# Tuning an antibody against a CDGSH zinc finger

The target was the iron-binding zinc finger, CDGSH type, from Sphingobacteriaceae.

Target sequence: MATTKLTINNNGSVKIEGDFEIVDMQGNNYGLQGRTVLSVCRCGLSANKPFCDGSHKGHFEHNAIAFDLPPKKV

Starting antibody Fv (heavy chain H: and light chain L:, each numbered sequentially; target residues carry no prefix): VH: QVQLQESGAELMKPGASVKLSCKTSGYTFTRYLMEWLKQRPGHGLEWVGEINPKYGLTKYNEKFKGRATFTADTSSNMAYMQLSSLTTEDSAIYYCARTLILQGYYEIYWGQGTSVTVSS VL: DIVMTQSPSSLSVSAGEKVTLSCKSSQSLYDDDFGMPGLAWYQQKPGQAPKLLIYGASNRFSGVPDRFTGSGSGTDFTLTISSVQAEDLAVYYCQNFASIVHTFGAGTKLELK

Predicted structure:
């Protein structure tokens, strides 16, 4: 069982639930202020990146249907 | 401190265009959405639309039939709404409002409003 | 567009009374991107801009007195004022911010007897 769950919302964000950090490329943490559920941008249009701000609505389309990646070789 | 200072009252003739301004201070202008709202006496509130000032991305209420245009000037931290082809039904108070939405959270800061009067 | 219907259009109450205001939407307001209903309540006094009271149907905004309580889900929402005070005289609006086009109810005017 994963301790952190990511849900891909149709036409929208990635919802992250659980125990996680969000860091920039230098390894510095974003201040989450105790939040254990957050939505992050998938559309590239948020003014408040990496967090979703709703800018995707009306401008981003994706119907997310889960599938298997290729098997990992031994 | 977050401040939204809207432009002064406008007296207009039917058929003209008006451009309203919203001067912002006390926050990072490009990190928040800016909404515009209309309030006619006795008719409540209508959402005119919004602009994402980082990218100039706009959304409009179709009821304004392409007559509203939002712009943002990131060098001066100013948001603008132009409304064309004015009629007496456009007489209202217009607000700019800065919004922030997160998972499980919402906040909004309103300007003081600009009165627009359209009469022949 | 999501239609927001508020009732009653007005009501008169005595100070200290409990009041319940209704707001109904034509479609569910639950917002998967934000994990809450895209529903807000505002208070507007004469000559002033609206003030945010409740967001996400039930979350009290900072500085809003405890007597204001929002509830509901789906399409049916209420604002309850547990003990009306004189400063609560205002028009109250609900707002959908879940859809692309945000929409407001027509408002409920609260008066003291």
């Amino acid at each position: 069982m994963a301790t952190t769950k990511l849900t891909i919302n149709n036409n929208g964000s990635v919802k992250i639930e659980g125990d996680f950090e969000i860091v920039d490329m230098q390894g510095n943490n974003y201040g989450l202020q105790g939040r254990t559920v957050l939505s992050v941008c998938r559309c590239g249009l948020s003014a408040n990146k990496p967090f979703c701000d709703g800018s995707h609505k009306g401008h981003f389309e994706h119907n997310a249907i889960a599938f298997d990646l290729p098997p990992k070789k031994v | 401190q977050v401040q939204l200072q809207e432009s002064g009252a406008e007296l207009m003739k039917p058929g003209a265009s008006v451009k309203l301004s919203c001067k912002t201070s006390g926050y990072t202008f490009t990190r928040y959405l800016m909404e515009w709202l209309k309030q006619r006496p006795g008719h409540g509130l209508e959402w005119v639309g919004e602009i994402n000032p980082k990218y100039g991305l706009t959304k409009y209420n179709e009821k304004f039939k392409g007559r509203a245009t939002f712009t943002a000037d990131t060098s001066s931290n100013m948001a603008y709404m132009q409304l064309s082809s004015l009629t007496t039904e456009d007489s209202a108070i217009y607000y700019c409002a800065r919004t922030l939405i997160l998972q499980g959270y919402y906040e909004i800061y309103w300007g003081q409003g600009t009165s627009v009067t359209v009469s022949s | 567009d999501i239609v927001m219907t508020q009732s009653p259009s007005s009501l008169s109450v005595s100070a200290g009374e409990k009041v319940t205001l209704s707001c109904k939407s034509s479609q569910s307001l639950y917002d998967d991107d934000f994990g809450m209903p895209g529903l807000a309540w505002y208070q507007q006094k004469p000559g002033q801009a609206p003030k945010l009271l409740i967001y996400g149907a039930s979350n009290r905004f900072s500085g809003v007195p405890d007597r204001f309580t929002g509830s509901g889900s789906g399409t049916d929402f209420t604002l309850t004022i547990s003990s009306v005070q004189a400063e609560d005289l205002a028009v109250y609006y609900c707002q959908n911010f879940a859809s692309i086009v945000h929409t407001f109810g027509a408002g409920t005017k609260l008066e003291l007897k």

Nothing was measured in a lab: every structure and outcome here is a computer prediction.

## 1. H:N52K and L:D31L

H:Asn52, in CDR-H2, hydrogen-bonded to Ser55 and the Leu45 backbone, while L:Asp31, in CDR-L1, formed a salt bridge with Lys57. This variant was predicted to bind worse than the starting design and was dropped.

H:Lys52 traded the Leu45 bond for a salt bridge with Asp53, and L:Leu31 made no lasting contact. Removing the negative charge beside Lys57 may have hurt, though either replacement could have been responsible.

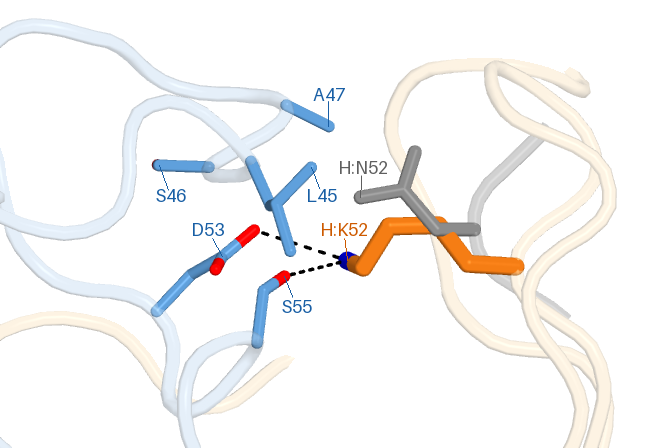
H:N52K near Leu45, Asp53 and Ser55, with the old side chain in gray, the new one in orange and target residues in blue. The close-ups each come from a single predicted structure, whose polar contacts are dashed; some don't hold up in repeat predictions, and the text doesn't count them.

## 2. H:L33F and H:L102F

H:Leu33, in CDR-H1, only grazed Ala47, Asp53 and Ser55. H:Leu102, in CDR-H3, rested against Phe51. The pair brought a gain in predicted affinity and became the baseline.

H:Phe33 packed against Asp53 and Ser55, and H:Phe102 spanned Asn48, Phe51 and Asp53. The broad, flat rings probably covered this loop more fully than leucine had, although their separate contributions were unknown.

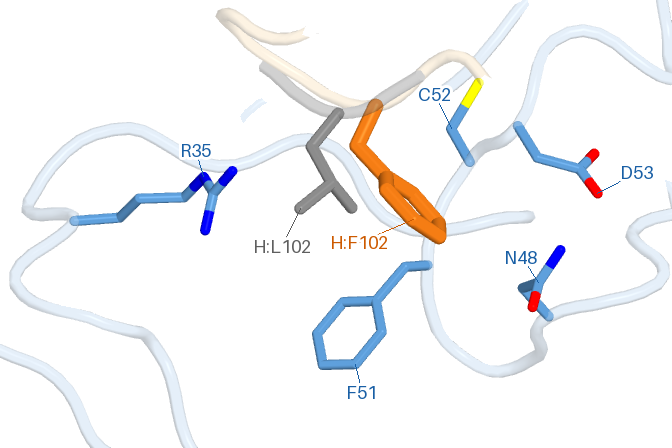
H:L102F beside Asn48, Phe51 and Asp53.

## 3. H:T58H and L:F34W

H:Thr58 made a backbone hydrogen bond to His59, and L:Phe34 lay across Cys52, Asp53, Gly54 and Lys57. Replacing both appeared to impair modelled binding, so the baseline stood.

H:His58 merely brushed His59, and L:Asp33 lost a hydrogen bond to Asn9. L:Trp34 reached the same residues as phenylalanine, suggesting that its extra bulk bought little to offset the lost bonds.

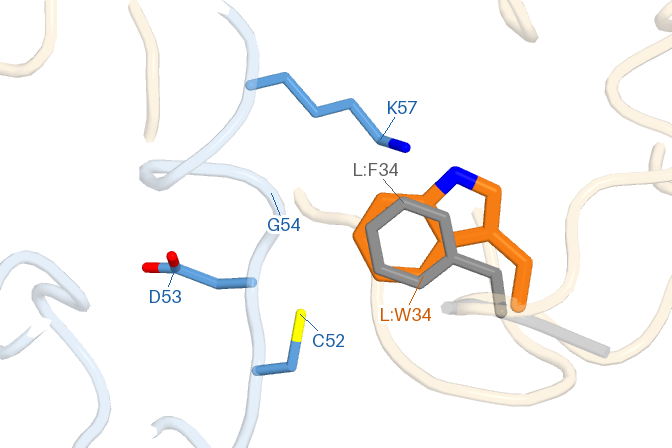
L:F34W beside Cys52, Asp53, Gly54 and Lys57.

## 4. H:K54V and L:D31Y

H:Lys54 leaned on Ala47, and L:Asp31 paired with Lys57. The variant was set aside, as it was expected to bind less well.

H:Val54 kept the Ala47 contact. L:Tyr31 packed against Lys57 but could not balance its charge, and the nearby L:Asp33 also lost a salt bridge to that lysine. The missing charge pairs seemed the likelier cause.

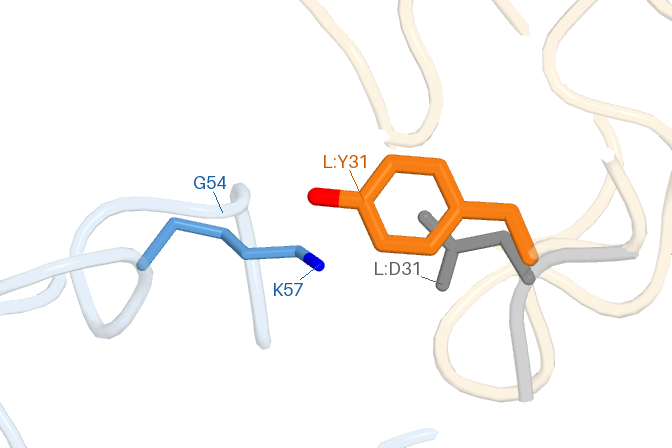
L:D31Y beside Gly54 and Lys57.

## 5. H:L100Q and L:G35N

H:Leu100, in CDR-H3, sat at the edge of Asn48, while L:Gly35, in CDR-L1, had no consistent target contact. Predicted affinity rose, and both replacements joined the baseline.

H:Gln100 still only skimmed Asn48, but L:Asn35 now packed against Val37 on a target strand. Adding a side chain where glycine had none may have extended the interface, though it was not tested alone.

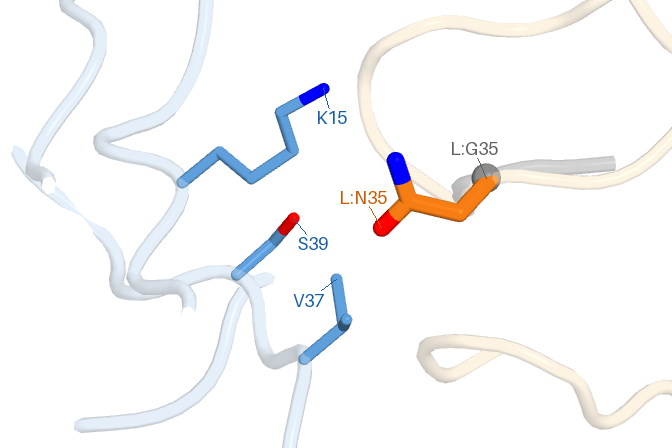
L:G35N near Lys15, Val37 and Ser39.

## 6. H:F102W and L:A98I

H:Phe102 covered Asn48, Phe51 and Asp53. In this baseline, the backbone of L:Ala98, in CDR-L3, hydrogen-bonded to Lys57. The replacements appeared to weaken binding in the prediction and were not kept.

H:Trp102 lost the Asp53 contact, and L:Ile98 had only a glancing touch on Lys57. Either larger side chain may have fitted less neatly than its predecessor.

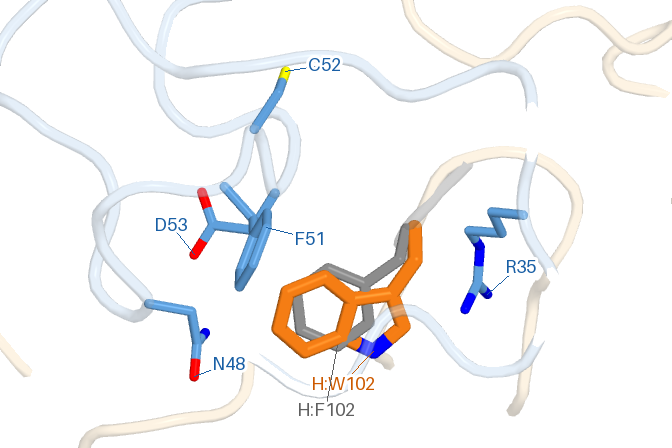
H:F102W near Asn48, Phe51 and Asp53.

## 7. H:N52Q

H:Asn52 still hydrogen-bonded to Ser55, but its bond to the Leu45 backbone had disappeared in variant 2. The H:N52Q variant was a keeper, predicted to bind better, and became the baseline.

Glutamine bonded to both partners, while H:Lys59 gave up a bond to the Lys57 backbone. One extra methylene probably let the same neutral amide reach Leu45 again. The longer, charged lysine in variant 1 had not made that bond.

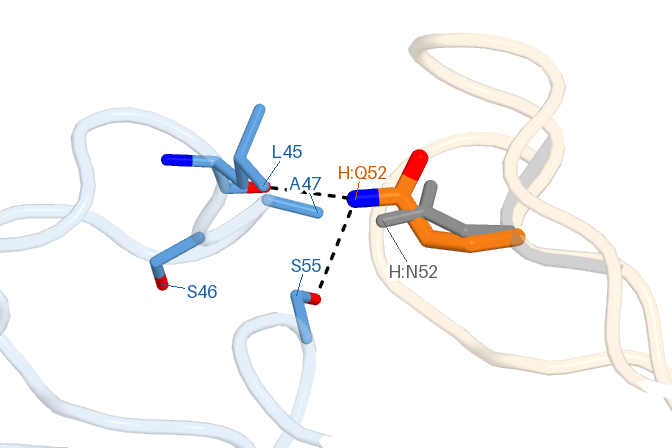
H:N52Q beside Leu45, Ala47 and Ser55.

## 8. H:F102R and L:D31S

H:Phe102 lay against Asn48, Phe51 and Asp53, and L:Asp31 held its salt bridge with Lys57. The result was a large loss of predicted affinity, and the variant was discarded.

H:Arg102 hydrogen-bonded to Asn48 but left Phe51 and Asp53. L:Ser31 had no stable partner, and the L:Asp33 salt bridge went too. Disrupting aromatic packing and charge pairing together probably explained the size of the drop, which new backbone bonds to Lys57 did not prevent.

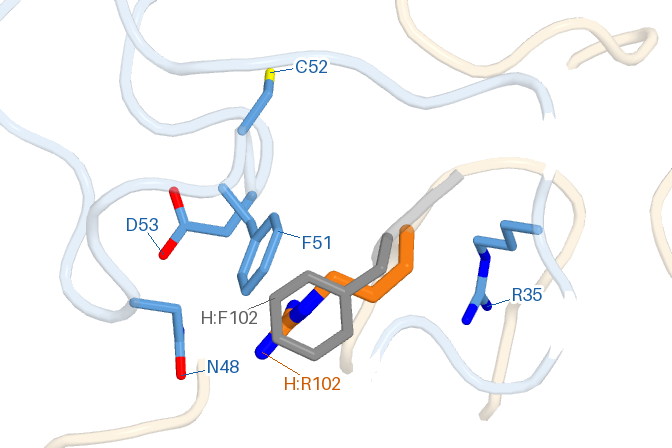
H:F102R near Asn48, Phe51 and Asp53.

## 9. L:I100V

L:Ile100, in CDR-L3, packed against Gly58. Shortening it to valine appeared to have essentially no effect on computed binding, and isoleucine stayed.

Valine kept the same contact, so the extra carbon of isoleucine probably contributed little.

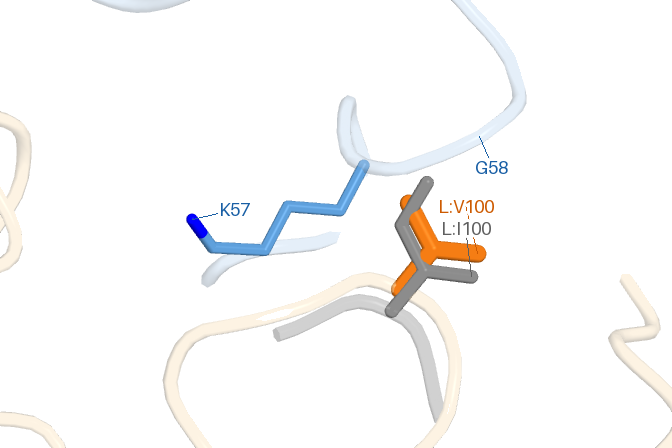
L:I100V beside Lys57 and Gly58.

## 10. H:R31S and H:Y105F

H:Arg31, in CDR-H1, hydrogen-bonded to Asn48 through both backbone and side chain. H:Tyr105, in CDR-H3, barely reached Arg35. The variant showed no real gain or loss in predicted binding and was not adopted.

H:Ser31 retained only the backbone bond, and H:Phe105 remained peripheral. Neither the arginine side chain nor the tyrosine hydroxyl seemed essential.

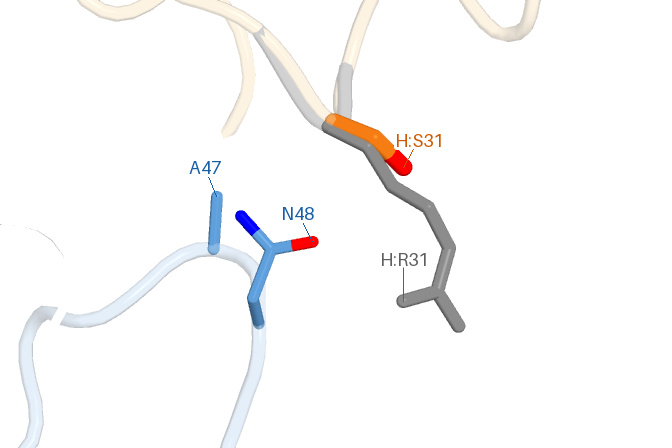
H:R31S beside Ala47 and Asn48.

## 11. H:L57I

H:Leu57, in CDR-H2, nestled against Leu45 and His59. With isoleucine, predicted affinity was about level, leaving the baseline unchanged.

Both contacts survived. This patch apparently accepted a nonpolar side chain of that size with either branching pattern.

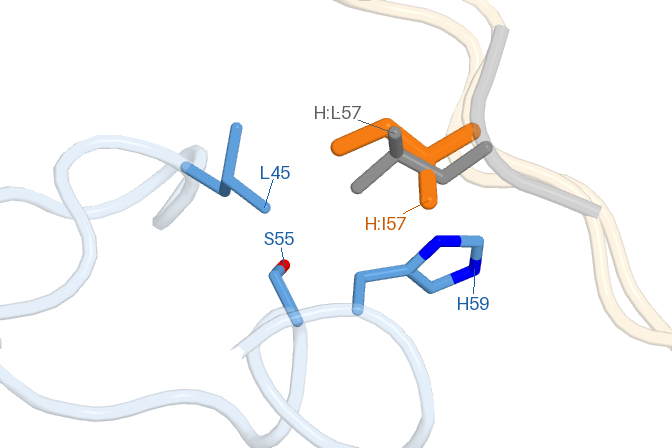
H:L57I beside Leu45 and His59.

## 12. H:L57A and L:D33N

H:Leu57 touched Leu45 and His59. L:Asp33 hydrogen-bonded to Ser13, Ser39 and His56 and formed a salt bridge with Lys57. The two replacements appeared to reduce predicted binding and were dropped.

H:Ala57 no longer reached Leu45. L:Asn33 preserved the hydrogen bonds but, being neutral, lost the salt bridge, and the L:Asp32 backbone let go of Asn9. Thinner packing, lost charge or both could have been the cause.

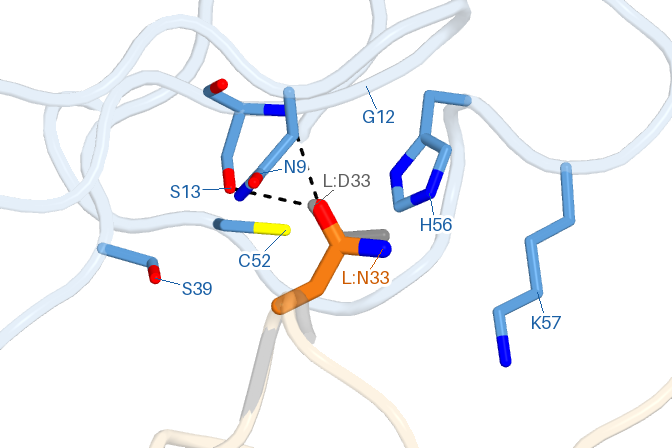
L:D33N among Ser13, Ser39, His56 and Lys57.

## 13. H:R31T

H:Arg31 held Asn48 by its backbone and side chain. The threonine variant was predicted to bind about as well, so arginine remained.

Like serine, threonine kept just the backbone bond. This single replacement strengthened the case that the arginine side chain was dispensable.

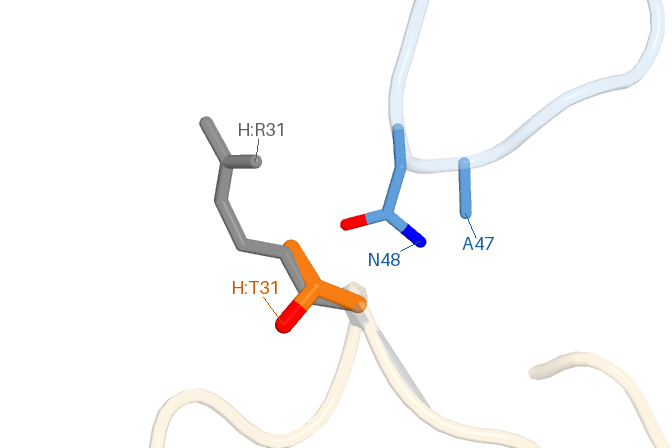
H:R31T beside Ala47 and Asn48.

## 14. H:Y55T and H:F102M

H:Tyr55, in CDR-H2, packed against Leu45 and hydrogen-bonded to Lys49, while H:Phe102 spanned Asn48, Phe51 and Asp53. Predicted affinity fell, and the baseline held.

H:Thr55 made no persistent contact, H:Met102 lost Phe51, and L:Asp33 lost its salt bridge. Threonine was probably too short, and flexible methionine may have been a poor substitute for a ring beside Phe51.

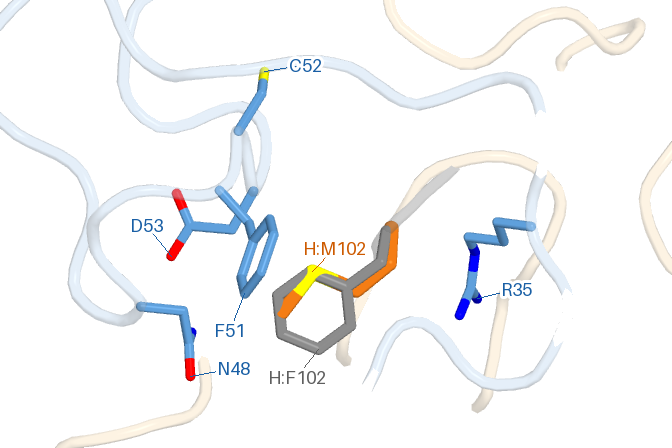
H:F102M near Asn48, Phe51 and Asp53.

## 15. H:Y55W and H:L57R

H:Tyr55 and H:Leu57 both rested on Leu45, with the tyrosine also bonding to Lys49 and the leucine touching His59. Replacing them appeared to impair modelled binding, and neither replacement was carried forward.

H:Arg57 kept both contacts, but H:Trp55, lacking a hydroxyl, only grazed the target. H:Gln52 lost both hydrogen bonds and H:Thr58 lost its bond to His59, suggesting that the bulkier pair unsettled CDR-H2.

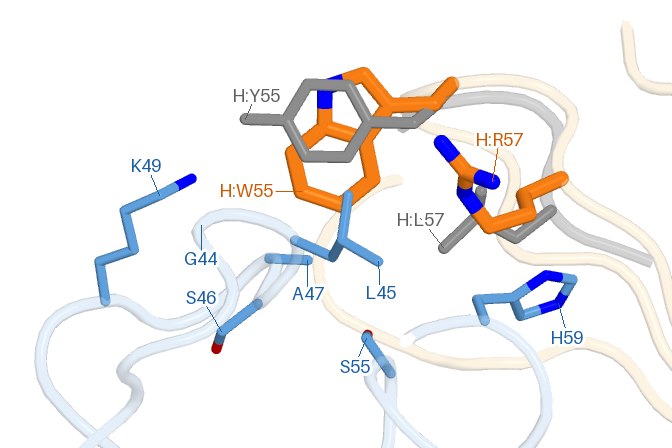
H:Y55W and H:L57R near Leu45, Lys49, Ser55 and His59.

## The best design

Variant 7 was the best overall, combining H:L33F, H:N52Q, H:L100Q, H:L102F and L:G35N. It was predicted to bind far better than the starting antibody, with a confidently modelled interface.

Final sequence: VH: QVQLQESGAELMKPGASVKLSCKTSGYTFTRYFMEWLKQRPGHGLEWVGEIQPKYGLTKYNEKFKGRATFTADTSSNMAYMQLSSLTTEDSAIYYCARTQIFQGYYEIYWGQGTSVTVSS VL: DIVMTQSPSSLSVSAGEKVTLSCKSSQSLYDDDFNMPGLAWYQQKPGQAPKLLIYGASNRFSGVPDRFTGSGSGTDFTLTISSVQAEDLAVYYCQNFASIVHTFGAGTKLELK

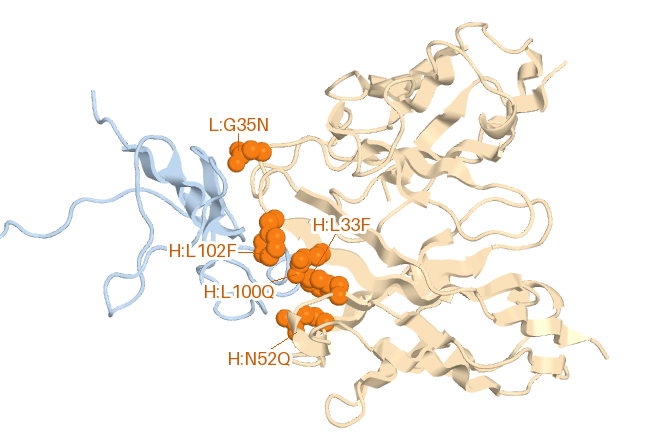
The final complex, with the target in pale blue, the binder in pale orange and side chains that differ from the start as orange spheres.

## What this target wants

The predictions favored close coverage of the target loop from Leu45 to His59, with phenylalanines at H:33 and H:102 around Asp53. Variants with tryptophan, arginine or methionine at H:102 each lost part of that contact and fared worse, though all carried a second replacement.

Near Leu45, they favored glutamine at H:52, the only gain traced to a single replacement, along with tyrosine at H:55 and leucine or isoleucine at H:57.

Near Lys57, they favored negative charge from aspartates at L:31 and L:33. Every variant that removed either one fared worse, again always in a pair. L:Asp33 also tied the loop to Ser13 and Ser39 on the strands. Phenylalanine at L:34 and asparagine at L:35, against Val37, filled out that side.

H:31 tolerated serine or threonine, and L:100 tolerated valine. Elsewhere, the predictions argued against neutralizing the aspartates facing Lys57, shortening the side chains that reach Leu45, or swapping a well-seated aromatic ring for tryptophan.